# A helical minibinder against COP9 signalosome subunit 2

Target, COP9 signalosome complex subunit 2 from Rhabditida: MDLLQHFYETTLDALKDAKNERLWFKTNTKLGKLFFDLHEFGKLEKIVKQLKFSCKNEMGEEDQRKGTQLLEIYALEIQMYTEQKNNKALKSVYELATQAIHTKSAIPHPLILGTIRGNF

Starting minibinder, 78 residues: SEKEEAKKELEELIEEADQIAKIKNKLDSFAKELLKEGGPDEKKEIILYKNFFADILDEHMEELKKEIKKLKKKLKKN

The site is mostly helical. Binder helix 1 lies along target L3, F7, T10 and L15 and reaches the loop residue N20. Helix 2 sets Y49, F52, F53 and I56 against target Y8, T27, K30, L31 and L34, while binder E63 forms a salt bridge with target K26.

All structures and binding outcomes here are computed predictions, not measurements. Each candidate is built on the running best, initially the starting design, and compared with it.

## The target loop and the face of helix 2

With E16N and I20V, predicted binding is essentially unchanged. Binder position 16 gives up its hydrogen bond to target N20, and position 20 stays marginal. A new hydrogen bond from binder H60 to target K26 may compensate. Neither mutation is kept.

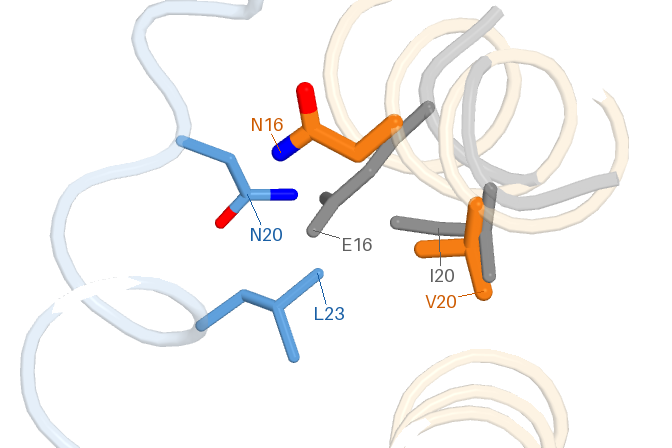
E16N and I20V beside target N20 and L23, with old side chains gray, new ones orange and target residues blue. Dashes in these pictures mark polar contacts in a single prediction; a bond that most other predictions lack is treated as absent in the text.

K50I, F52Y and I56M make a far poorer predicted binder. The original residues cover target F7, T27, K30, L31 and L34, but the candidate cannot be placed reliably, so contacts cannot identify the cause.

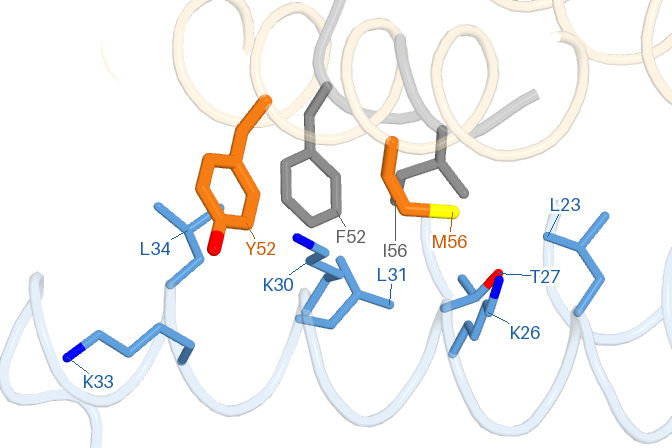
I56M and F52Y near target T27, K30, L31 and L34.

Combining I20V, E45M and F53Y decreases predicted affinity and leaves the pose uncertain. I20V was tolerated earlier, so suspicion falls on replacing binder E45, beside target L4, or adding a hydroxyl to F53, which rests against target Y8, T11 and T27.

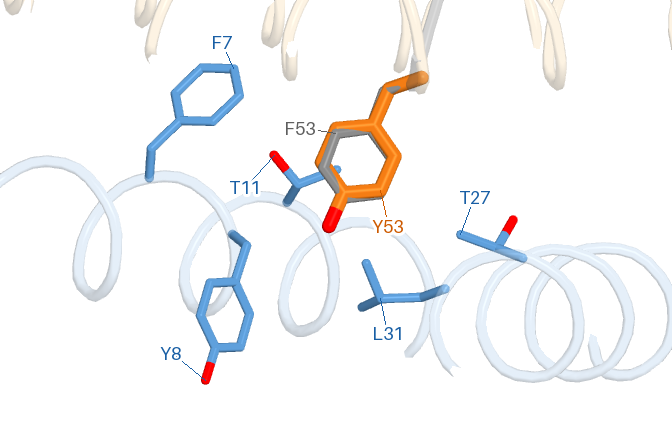
F53Y among target F7, Y8, T11, T27 and L31.

## Around target L3, L4 and F7

A31Q with E37L leaves predicted affinity about level. Binder L37 gains nonpolar contact with target L3, while Q31 only grazes target F7, which alanine packed against. The effects may cancel.

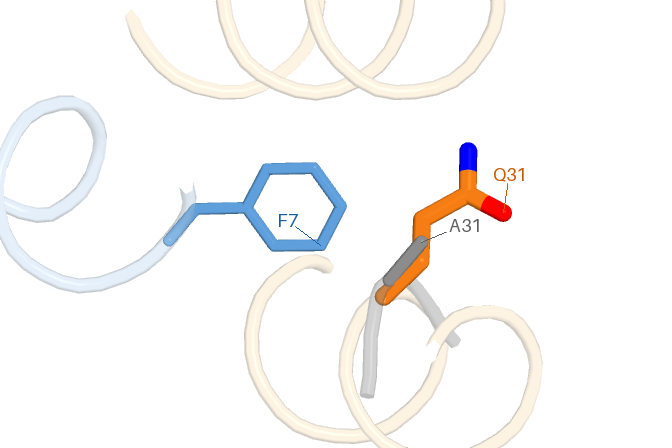
A31Q beside target F7.

The candidate carrying F30A, F52L and E59Q is a comparable predicted binder. Binder A30 keeps target F7 but loses H6 and T10, L52 retains the ring's partners, and Q59 drops a marginal contact with target K30. Neither ring seems essential here, although added packing elsewhere could mask a cost.

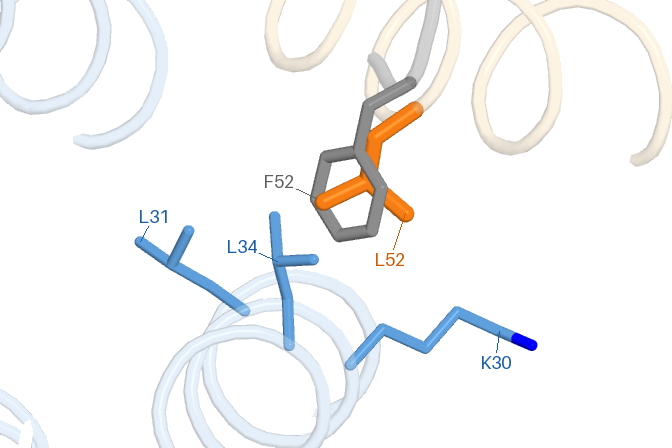
F52L against target K30, L31 and L34.

After I46P and L57P, predicted binding is much weaker, with no dependable pose. Binder I46 originally contacts target L4, and L57 skims target L15 and L23. Proline lacks the backbone NH needed for helical hydrogen bonding, so helix 2 is probably disrupted.

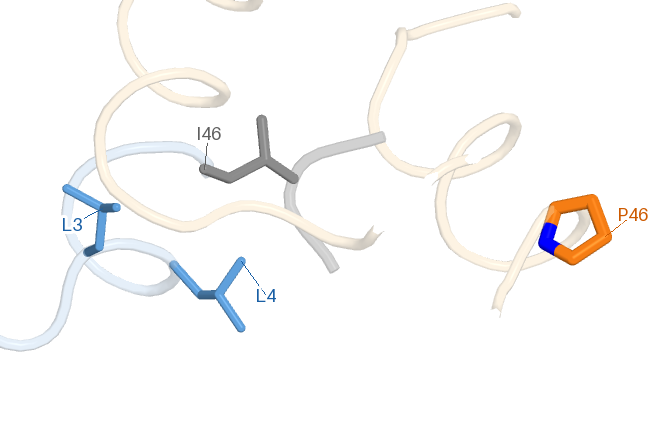
I46P near target L3 and L4, with the candidate overlaid on the earlier pose.

E45W and I56E sharply decrease predicted affinity, again without a reliable placement. Glutamate puts a charge where binder I56 packs against target T27 and K30, and tryptophan may crowd target L4. The starting design remains the running best.

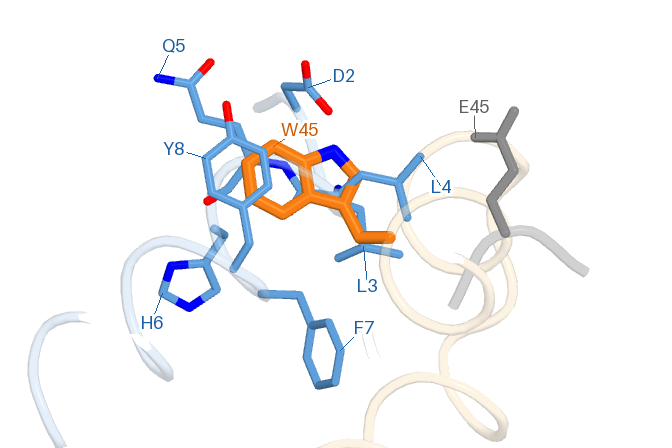
E45W near target L3, L4 and F7, with the candidate overlaid on the earlier pose.

## Target A14, A18 and the lysines

I23L with K50R gives a better predicted binder and becomes the running best. Binder position 23 moves from target L15 to A14 and A18, whose small side chains may suit leucine's shape, while R50 keeps target F7. Binder E59 gains a salt bridge to target K30, and H60 a hydrogen bond to target K26. Either mutation could be responsible.

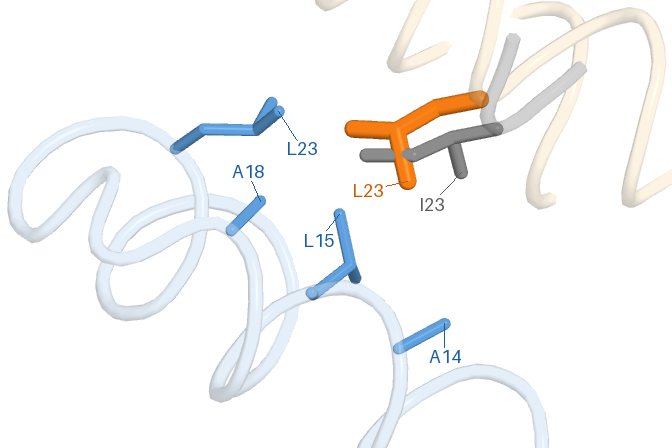
I23L beside target A14, L15, A18 and L23.

Adding R50M and E63L makes little difference to predicted binding, and neither is kept. Binder M50 still contacts target F7, suggesting that charge is optional there. The salt bridge from position 63 to target K26 disappears, perhaps offset by one between binder E16 and target R22.

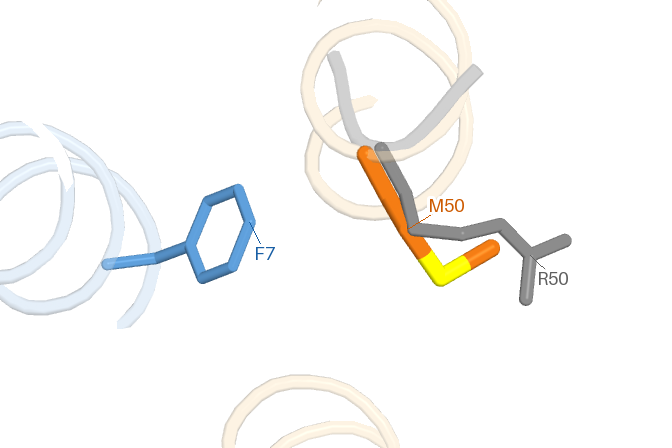
R50M against target F7.

With E37G and I56L, predicted binding is far weaker. Binder position 56 trades target K30 for target L23, and position 37 loses its faint contact with target L3. Leucine's different branching may fit poorly, or glycine may loosen helix 1, which also loses its hold on target A18.

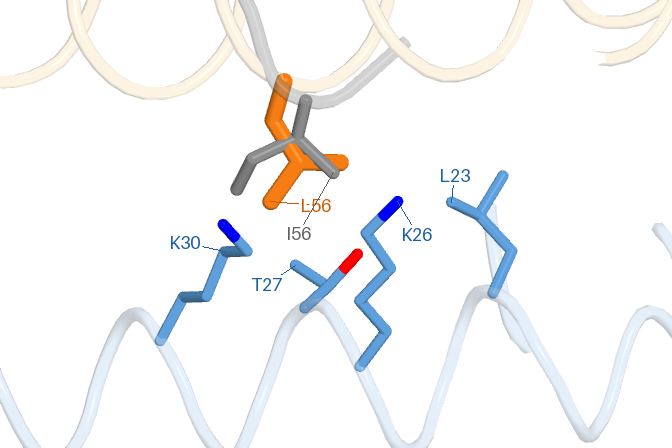
I56L among target L23, K26, T27 and K30.

Q19H and H60W yield a poorer predicted binder. Binder Q19's hydrogen bonds to target N20 and the A18 backbone vanish. W60 spreads over target R22, L23 and K26 but lacks histidine's hydrogen bond to K26. The extra packing apparently does not repay the lost polar contacts.

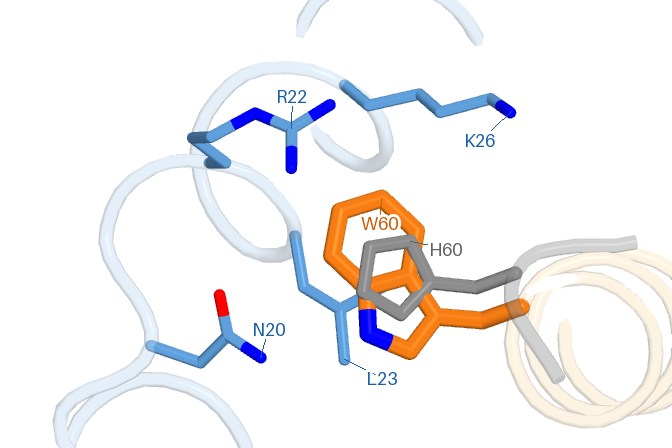
H60W near target N20, R22, L23 and K26.

## The aromatic patch and helix 1

On introducing I20T and Y49W, predicted affinity increases greatly, and both are carried forward. Binder W49 leaves target L4 but adds Y8, L31 and F35 to F7 and L34, its larger ring spanning two target helices. T20 stays peripheral, so tryptophan is the likelier contributor, though it is not tested alone.

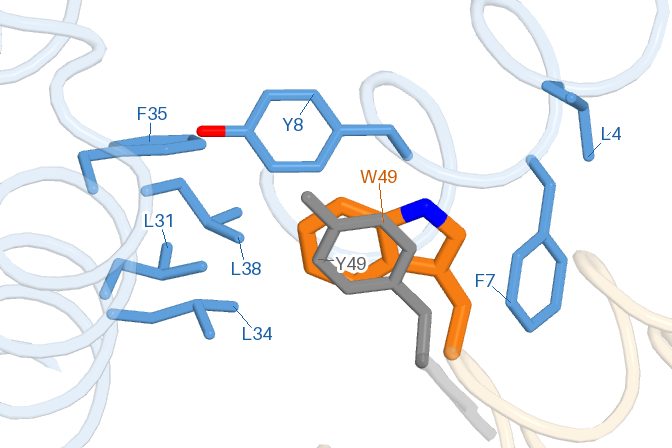
Y49W among target F7, Y8, L31, L34 and F35.

Q19T, F30L and A31V make predicted binding stronger, giving a new running best. Binder T19 and T20 now both hydrogen-bond to target N20. L30 and V31 keep nonpolar contact with target F7, although position 30 lets go of target H6. Firmer loop anchoring or a closer fit around F7 could explain the gain.

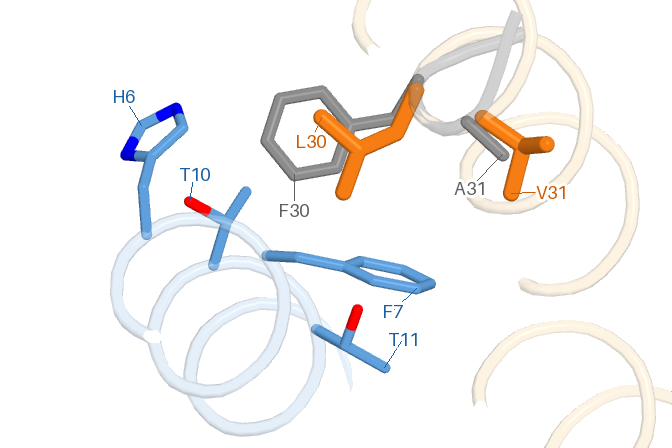
F30L and A31V beside target H6, F7, T10 and T11.

Together, T19Y, L34W and L64Y produce a much poorer predicted binder with no trustworthy pose. Large rings replace residues that hydrogen-bond to target N20, pack against F7 and brush R22, respectively. Crowding is plausible but cannot be localized.

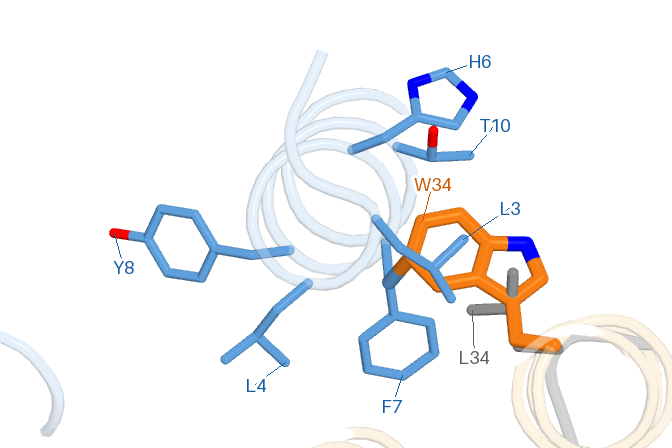
Binder L34W near target L3, H6, F7 and T10.

## Helix 2 and its neighbours

Predicted affinity decreases with I46F and E67I. Binder F46 adds target L4 to its F7 contact, but I67 cannot keep glutamate's salt bridge to target R22. That loss, with reduced packing on target L3 and A18, may outweigh the ring's contribution.

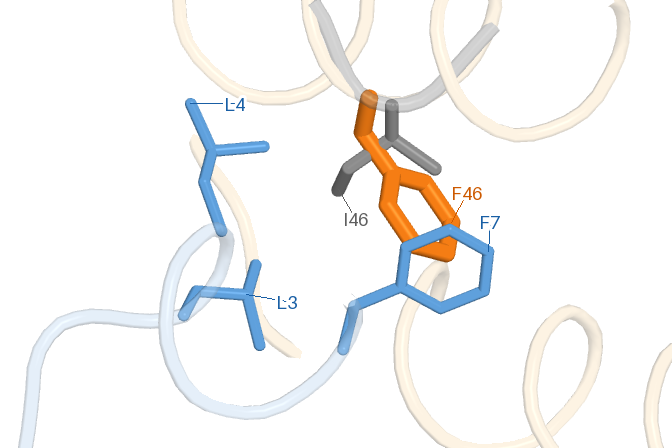
I46F beside target L3, L4 and F7.

For E37Q and F52Y, predicted binding holds steady, and the running best stays. Binder Q37 still meets target L3. Y52 hydrogen-bonds to the backbone of target K30 and L31, perhaps only repaying the cost of taking its hydroxyl out of water.

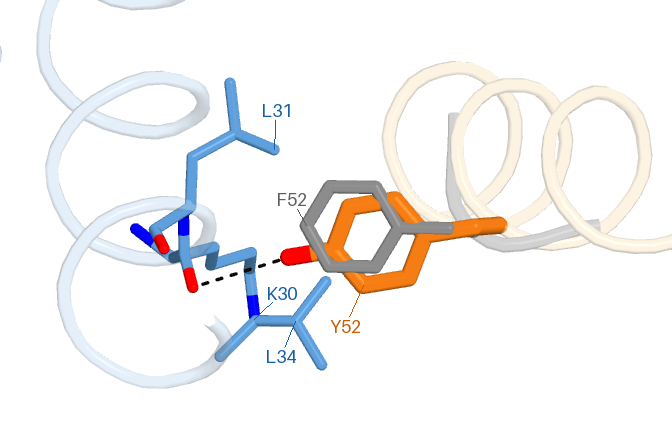
F52Y beside target K30, L31 and L34.

When F52Y instead accompanies L27M and L30E, predicted affinity decreases steeply and the pose becomes uncertain. Since tyrosine was just tolerated, replacing the two binder leucines on target F7 is the likelier cause. A charge against that ring seems especially costly, given that alanine and leucine are both tolerated at position 30.

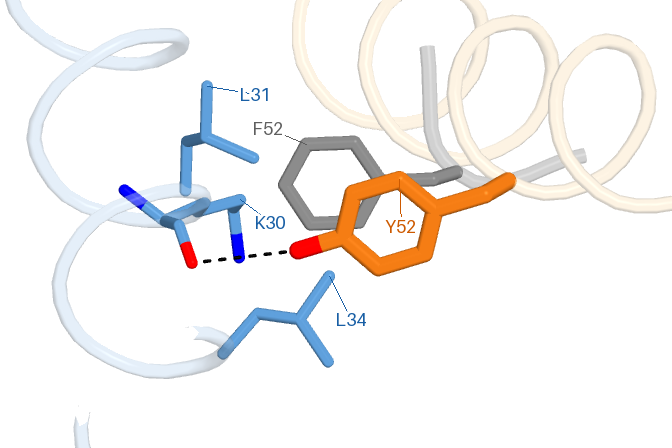
F52Y with target K30, L31 and L34.

W49D and F53Y make predicted binding far weaker. The pose shifts: binder D49 pairs with target K30 and hydrogen-bonds to Y8, while Y53 hydrogen-bonds to target T27. These bonds apparently cannot replace tryptophan's packing on target L31, L34 and F35, or binder E16's lost contacts with target N20 and R22.

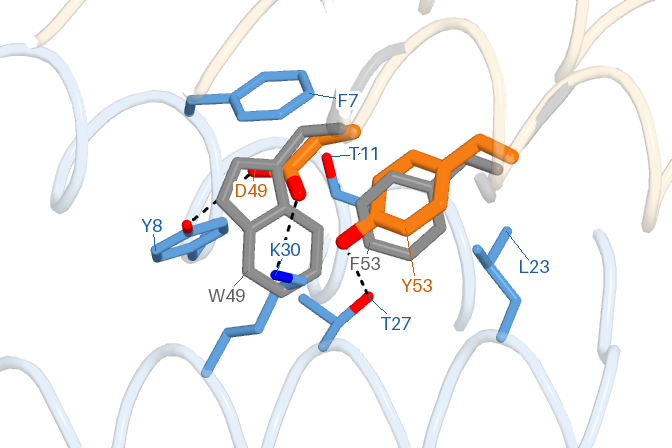
W49D and F53Y near target F7, Y8, T27 and K30, with the old binder overlaid on the new pose.

## The whole interface

The overall best carries I23L, K50R, I20T, Y49W, Q19T, F30L and A31V, and is a far better predicted binder than the start, with a confidently modelled interface.

Final sequence: SEKEEAKKELEELIEEADTTAKLKNKLDSLVKELLKEGGPDEKKEIILWRNFFADILDEHMEELKKEIKKLKKKLKKN

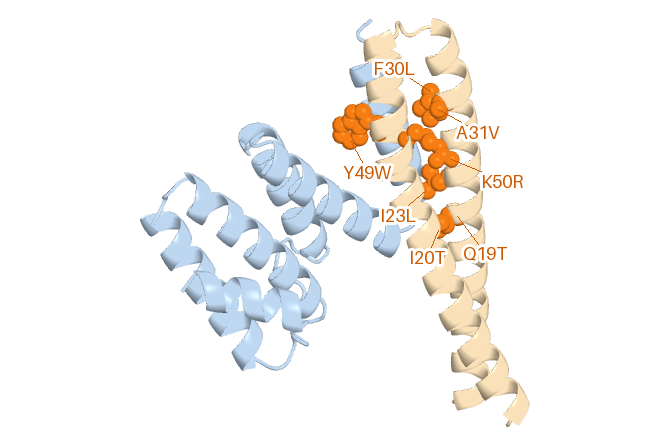
The final complex, with the target pale blue, the binder pale orange and side chains that differ from the start as orange spheres.

The predictions favor a nonpolar centre. Tryptophan at binder position 49 spans target F7, Y8, L31, L34 and F35, supported by binder F53, I56 and a more permissive position 52. Aliphatic side chains at binder positions 27, 30, 31, 34 and 46 surround target F7, and leucine at 23 covers target A14, L15 and A18.

At the rim, they favor polar partners: binder threonines 19 and 20 for target N20, histidine 60 for target K26, and glutamates 16, 59, 63 and 67 for target R22, K26 and K30, though not every salt bridge appears necessary.

They disfavor helical prolines, acidic residues at binder positions 30, 49 and 56, tyrosine at 53, and bulky rings in place of the rim's hydrogen-bonding residues. Even conservative replacements of I56 occur only in much poorer predicted binders. Because the mutations come in groups, these preferences for single positions remain inferences.